# Fitting a Minibinder to a Bacterial Phosphatase

A tyrosine on a target loop, lying against the binder's helices, marks this site on a bacterial protein-tyrosine-phosphatase. The binder is a helical miniprotein of 77 residues.

Target sequence: MEKVLFVCLGNICRSPTAHGVMQSIVTEKQLSQRIFVDSAGTASYHVGQPADIRSREHAQKRGYQLDSRARQFTSADFEDFDWIIAMDDSNFDNIMALATTPAHRKKVHRFMSFCPGYQNKFTQVPDPYYDGESGFETVLDIVEEGCQHLLLQLEKAF

Starting binder: SLDELLDQPELIARLARRLIRAYQRAQPLAATPAGARRLAERGRRGGLSVAQYERLARQVDALYRRAIARQRRREQQ

That tyrosine is the target's Y130, flanked by Y129 and D131. Another target loop presents S44, Y45 and H46, while S90, D93, N94 and A97 form a helical patch. The binder approaches with helices 2 and 4.

All structures and binding outcomes here are computed predictions, not measurements. Each mutant carries substitutions in the binder and is compared with the template, the best design up to that point.

## The polar edges of helices 2 and 4

Problem: What is the predicted effect of R65K on binding?

Solution: Neutral. On helix 4, R65 only grazes target Q49 and Y129, whereas lysine hydrogen-bonds to target H46 and Q49. Binder D61 shifts its packing from target Y129 to H46. The new bonds bring no clear gain, so R65 stays.

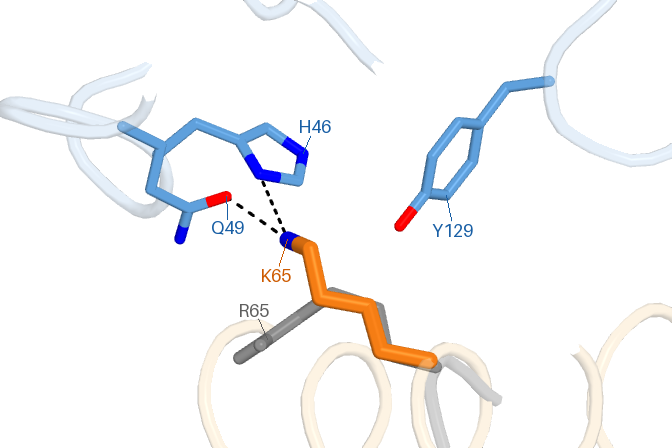
R65K near target H46, Q49 and Y129, with the old side chain gray, the new one orange and target residues blue. Throughout, dashed lines are the polar contacts of just the one model drawn; the text follows the consensus of the predictions, so the two can differ.

Problem: Would Q24R+I68V be expected to bind less well than the template?

Solution: Yes, less well. On helix 2, Q24 rests against target L9 and hydrogen-bonds to S90. Arginine reaches target D88 and D127 for salt bridges but also nears the positive R14, which may offset them. On helix 4, V68 sits closer against target R54 than isoleucine does. Either substitution could be responsible.

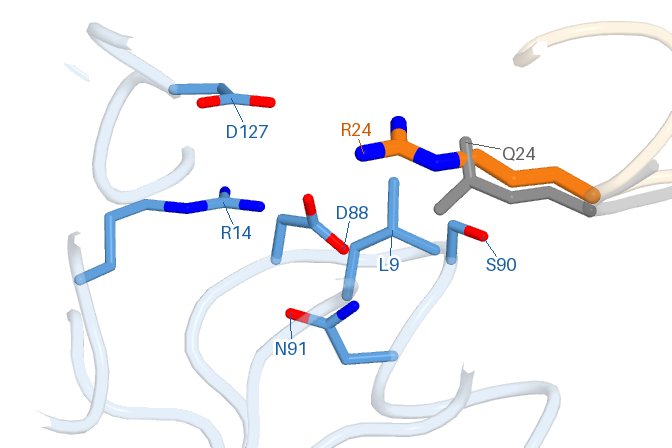
Q24R among target L9, R14, D88, S90 and D127.

Problem: Is R65M predicted to be worse at binding than the template?

Solution: No, it is equivalent. Methionine lies against target Y129, which arginine only brushes, and binder Q27 gains contact with target N94. Positive charge at 65 appears dispensable here. The template is unchanged.

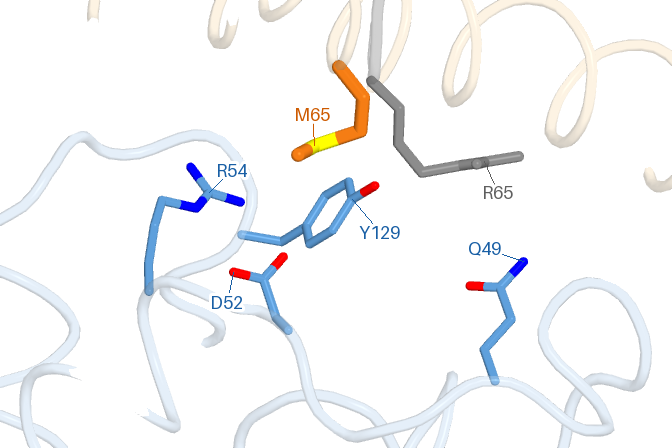
R65M near target Q49, R54 and Y129.

## The tyrosine loops and their neighbours

Problem: Going by the prediction, what is the call on A57L: keep, cut or indifferent?

Solution: Keep; predicted binding improves. Both side chains meet target Y45 from helix 4, but leucine offers the ring more nonpolar surface, a plausible source of the gain. Binder I20 moves from target Y45 to L9 and Y130, binder R65 bonds to target Q49, and binder Q24 loses its bond to target S90. This mutant becomes the template.

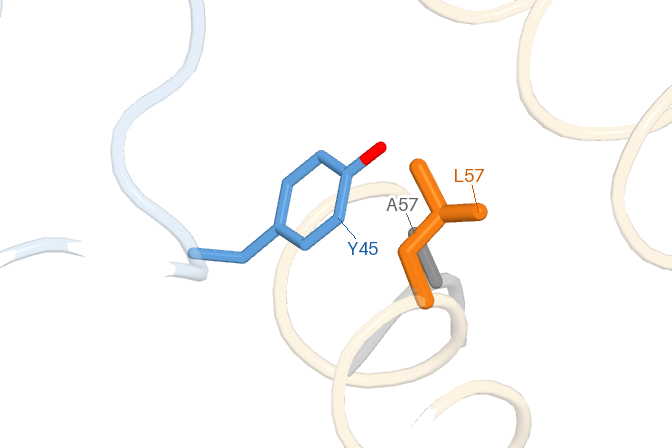
A57L beside target Y45.

Problem: What does A13L do to modelled binding?

Solution: Its effect is strongly negative. Leucine, like alanine, touches target Y130 from helix 2, but the bulk seems to unsettle the fit. Binder I20 leaves target L9, and binder Y64 and R65 lose their hydrogen bonds to the target's Y129 backbone and Q49, respectively. A13 stays.

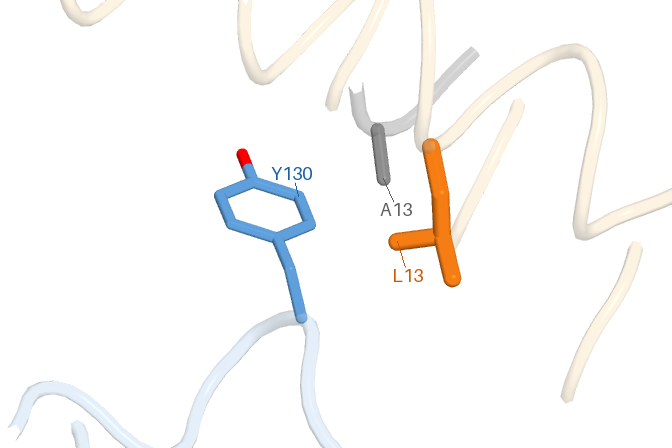
A13L beside target Y130.

Problem: Would A16I+Q24N bind less well than the template in the prediction?

Solution: Yes, less well. On helix 2, I16 keeps alanine's contact with target Y130. The shorter N24 hydrogen-bonds to target S90 but no longer reaches L9, and binder Y23 comes off target Y45. Crowding at 16 or lost packing at 24 could explain the decline.

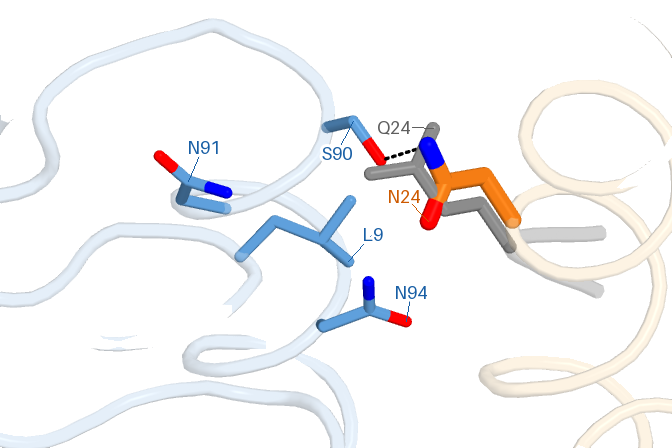
Q24N near target L9, S90 and N94.

Problem: Is A13V+E54L computed to be a worse binder than the template?

Solution: Yes, it is worse. V13 still meets target Y130. On helix 4, leucine trades E54's hydrogen bond to target S44 for contact with Y45. Binder R17 loses its bond to the target Y130 backbone, and binder Y23 leaves target Y45. Bulk at 13 is again suspect, but the substitutions cannot be separated.

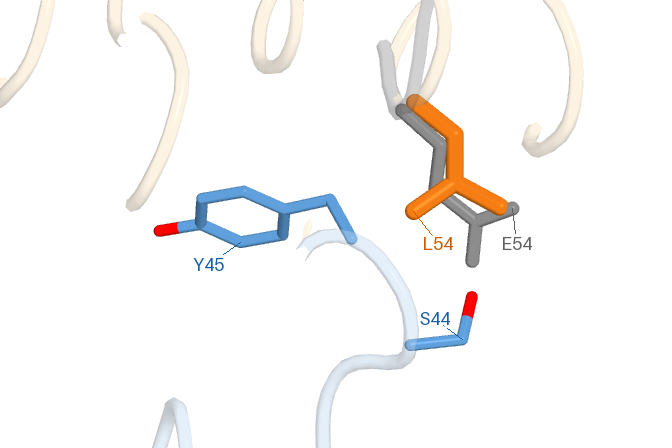
E54L beside target S44 and Y45.

## Helix 2, from the loops to the helical patch

Problem: Keep, cut or indifferent: what does the prediction say for Q24M+A31G?

Solution: Cut; predicted binding worsens. Methionine retains glutamine's contact with target L9 but not S90. Glycine gives up A31's light touch on target A97 and L98, and generally makes helices less stable. Either change might carry the cost.

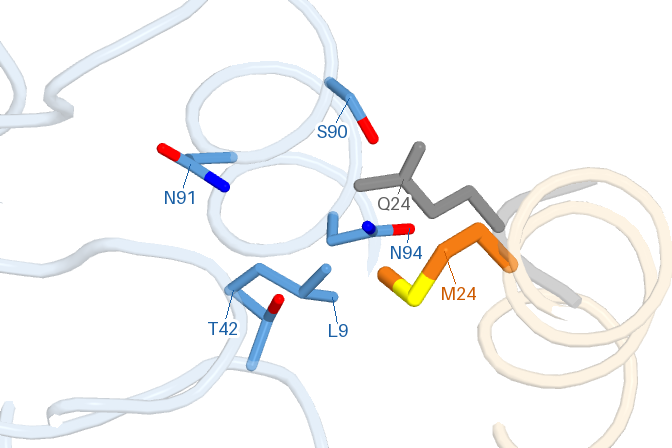
Q24M near target L9, S90 and N94.

Problem: How does A13G+P28R affect predicted binding?

Solution: The effect is strongly positive. P28 only skims target N94 and A97, whereas arginine lies along D93, N94 and A97 and hydrogen-bonds to N94. Binder Q27 and the Q24 backbone also gain bonds to target N94. Glycine withdraws from target Y130, and binder R17 loses its bond to that residue's backbone.

Covering the helical patch, removing a helix-disrupting proline and making room at 13 could all contribute. Both substitutions enter the template.

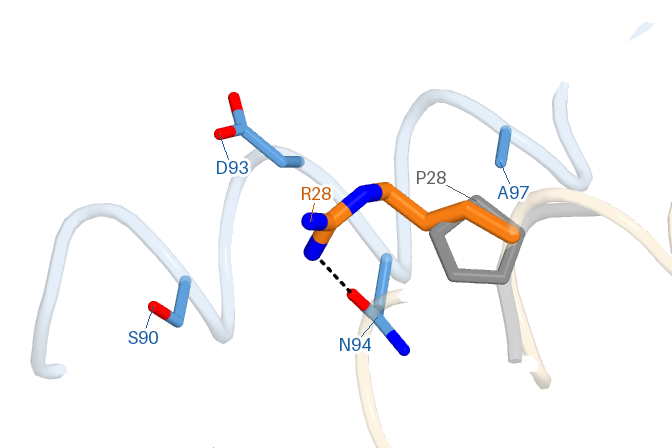
P28R facing target D93, N94 and A97.

Problem: Would R17W+R28K be expected to bind less well than the template?

Solution: Yes, far less well. Tryptophan touches target D127, Y130 and D131, but replaces R17's salt bridge to D131 with a hydrogen bond. Lysine pairs with target D93 yet gives up R28's broad packing and its bond to N94. Either loss may matter, and new contacts from binder D61 and Y64 do not compensate.

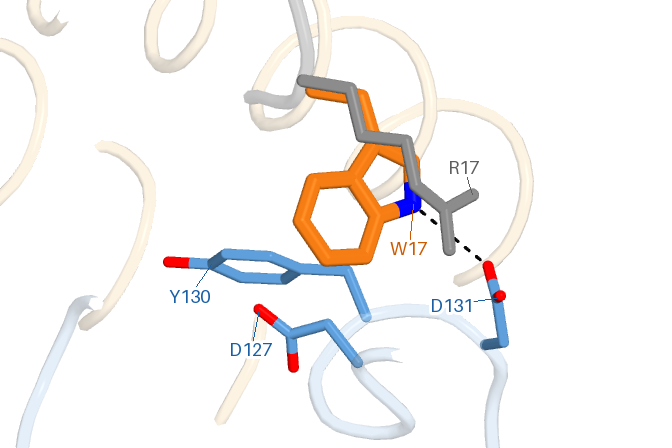
R17W among target D127, Y130 and D131.

Problem: Is R28Y worse than the template at binding, as modelled?

Solution: No, it is equivalent. Tyrosine covers target D93 and A97 without arginine's charge or its bond to N94. This suggests that coverage by a large side chain matters more than either. R28 stays.

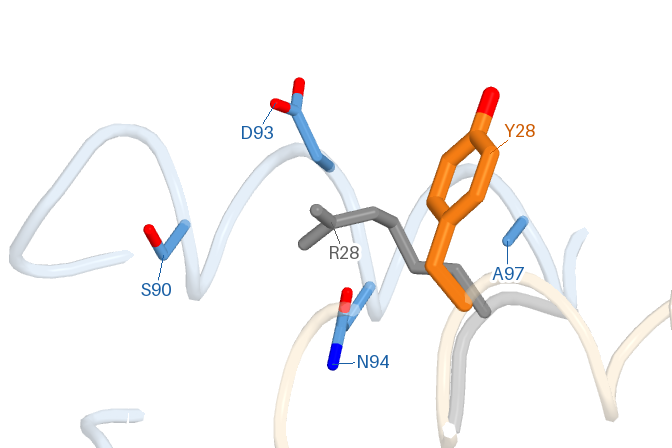
R28Y facing target D93, N94 and A97.

## Across both binding helices

Problem: What is the predicted call on E54L+R58I: keep, cut or indifferent?

Solution: Cut; modelled binding worsens. L54 again exchanges the bond to target S44 for contact with Y45, which I58 touches as R58 does. Binder Y23 loses its hold on target Y45 and the S44 backbone, and binder R65 its bond to target Q49. Both E54L mutants separate binder Y23 from target Y45, hinting at a shared cause, though neither isolates it.

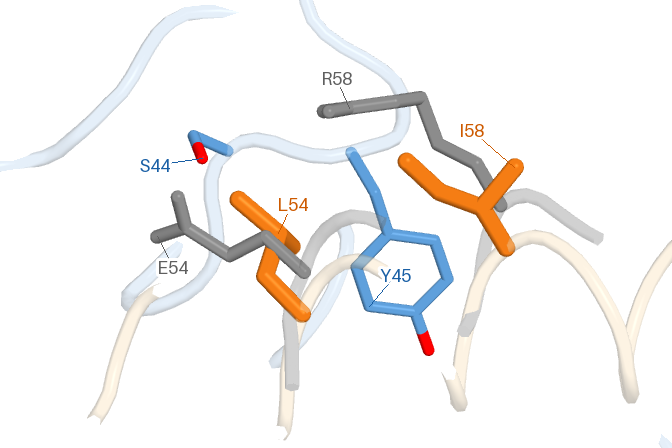
E54L+R58I beside target S44 and Y45.

Problem: What is the expected effect of R28G on binding?

Solution: Negative. Glycine only brushes target N94 and A97, leaving the patch largely uncovered. Binder Q27 loses its bond to target N94, and binder R65 its bond to target Y129. This lone substitution shows that the side chain at 28 contributes, perhaps through both packing and helix stability.

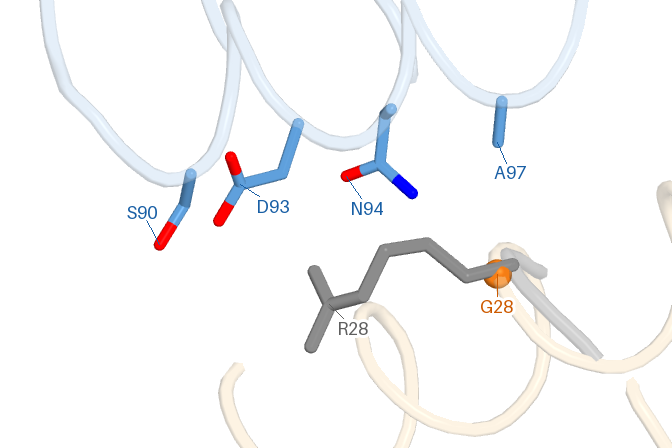
R28G facing target D93, N94 and A97.

Problem: Would R17K+D61E bind less well than the template, by prediction?

Solution: No, about as well. Lysine preserves the salt bridge to target D131, though not the contact with Y130. On helix 4, the longer glutamate swaps D61's hydrogen bond to target Y129 for one to H46, while resting against Y129. Nearby contacts reshuffle, and conserved charges may explain the tolerance. Neither substitution is adopted.

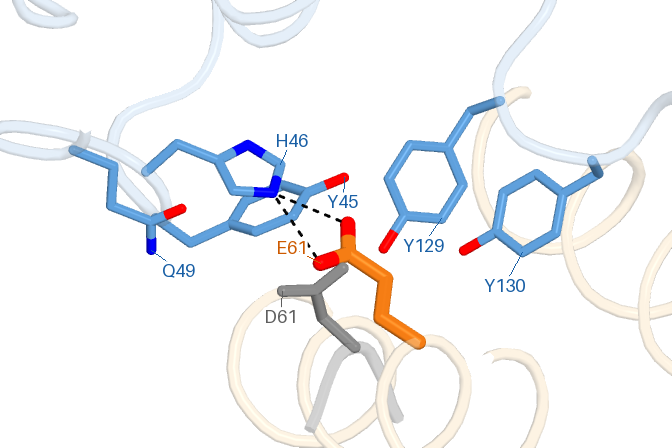
D61E near target H46, Y129 and Y130.

Problem: Is D61F+R65I predicted to bind worse than the template?

Solution: Yes, far worse. In the template, both residues hydrogen-bond to target Y129, and R65 also to Q49. Their nonpolar replacements cannot make such bonds. The mutant has no reliably placed complex, so its contacts are unknown. Methionine's earlier tolerance at 65 casts suspicion on F61, but that involves a different side chain and template.

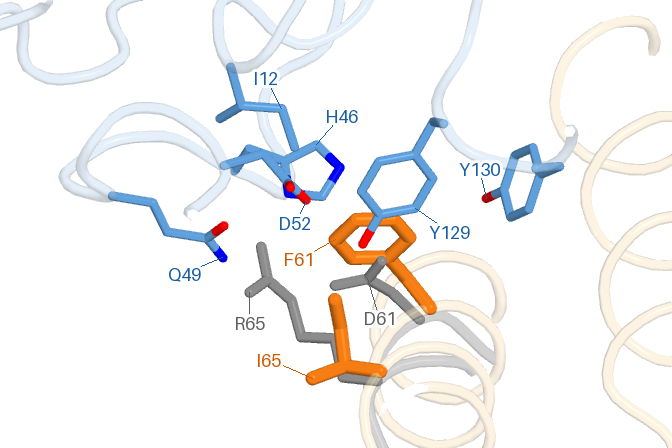
D61F+R65I overlaid on the template's pose, near target H46, Q49, Y129 and Y130.

Problem: For R28E+E75R, does the prediction say keep, cut or indifferent?

Solution: Cut; expected binding worsens. E28 touches target D93 and N94 but sets negative charge beside D93, and both it and binder Q27 lack the template's bonds to N94. On helix 4, R75 just reaches target E133, where E75 has no stable contact. Repulsion is a plausible cause, though not an isolated one.

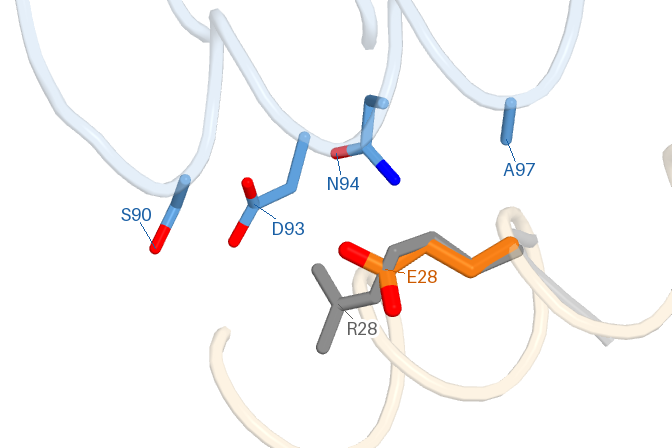
R28E facing target D93, N94 and A97.

Problem: What is the computed effect of R28N+I68D on binding?

Solution: Negative. Asparagine keeps a bond to target N94 but no longer covers D93 or A97. D68 loses isoleucine's faint contact with target R54. Binder Q27's bond to target N94 and binder R72's salt bridge to target E133 also disappear. Reduced coverage at 28 fits the other mutants, but D68 may share the blame.

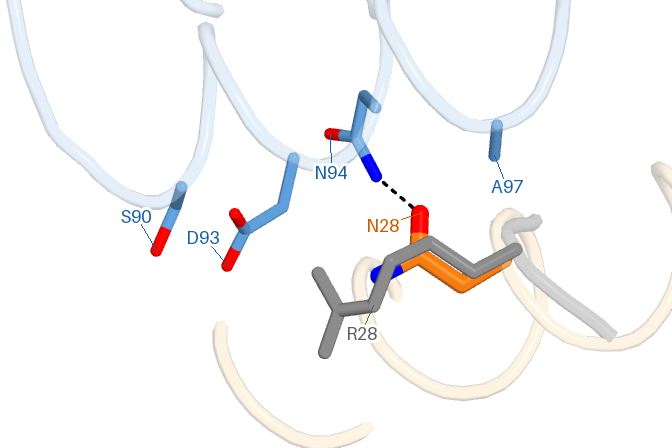
R28N facing target D93, N94 and A97.

Problem: Would A22P be expected to bind less well than the template?

Solution: No, about as well. Neither residue makes lasting target contact from this spot on helix 2. Proline usually strains a helix, and binder R65 loses its bonds to target Q49 and Y129, while binder D61 and R72 gain contact with target H46 and I53, respectively. The contacts do not clearly explain the tolerance. A22 stays.

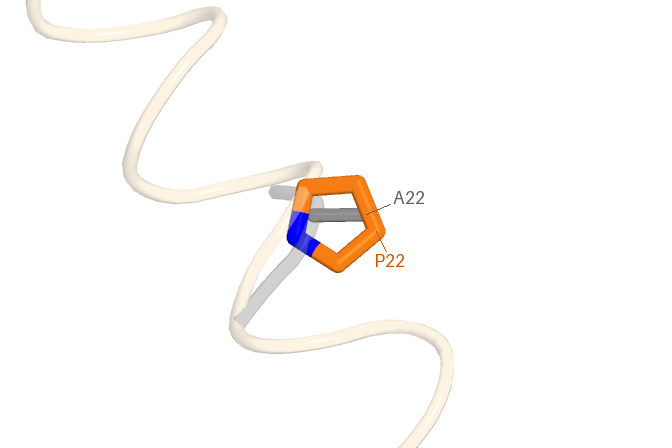
A22P, with no target residue close enough to be drawn.

## The whole interface

The best design is A13G+P28R+A57L. It is predicted to bind far better than the starting design, with a confidently modelled interface.

Final binder: SLDELLDQPELIGRLARRLIRAYQRAQRLAATPAGARRLAERGRRGGLSVAQYERLLRQVDALYRRAIARQRRREQQ

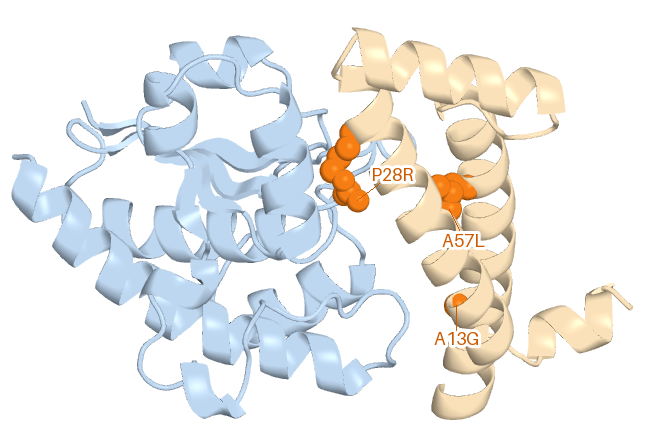
The final complex, with the target pale blue, the binder pale orange and side chains that differ from the start as orange spheres.

The predictions favor nonpolar packing around the target's tyrosines. Leucine at binder 57 meets target Y45, supported by binder Y23 and R58, while binder A16, I20 and Y64 surround target Y130. Binder 13 seems best kept small: leucine is strongly disfavored, though glycine's own benefit is not isolated.

At the target's helical patch, they favor a large side chain at binder 28, either arginine or tyrosine, spanning D93 and A97, with binder Q27 bonding to target N94. Glycine at 28 fares worse, as do mutants containing lysine, glutamate or asparagine there.

Around these contacts, the predictions favor retaining a positive charge at binder 17 for target D131, glutamine at 24 for target L9, glutamate at 54 for target S44, and an acidic residue at 61 near target Y129. These preferences are less certain because they come from paired substitutions. Binder 65 appears more forgiving. The changes to avoid are added bulk at 13, a stripped or acidic side chain at 28, and replacing the polar pair at 61 and 65 with hydrophobic residues.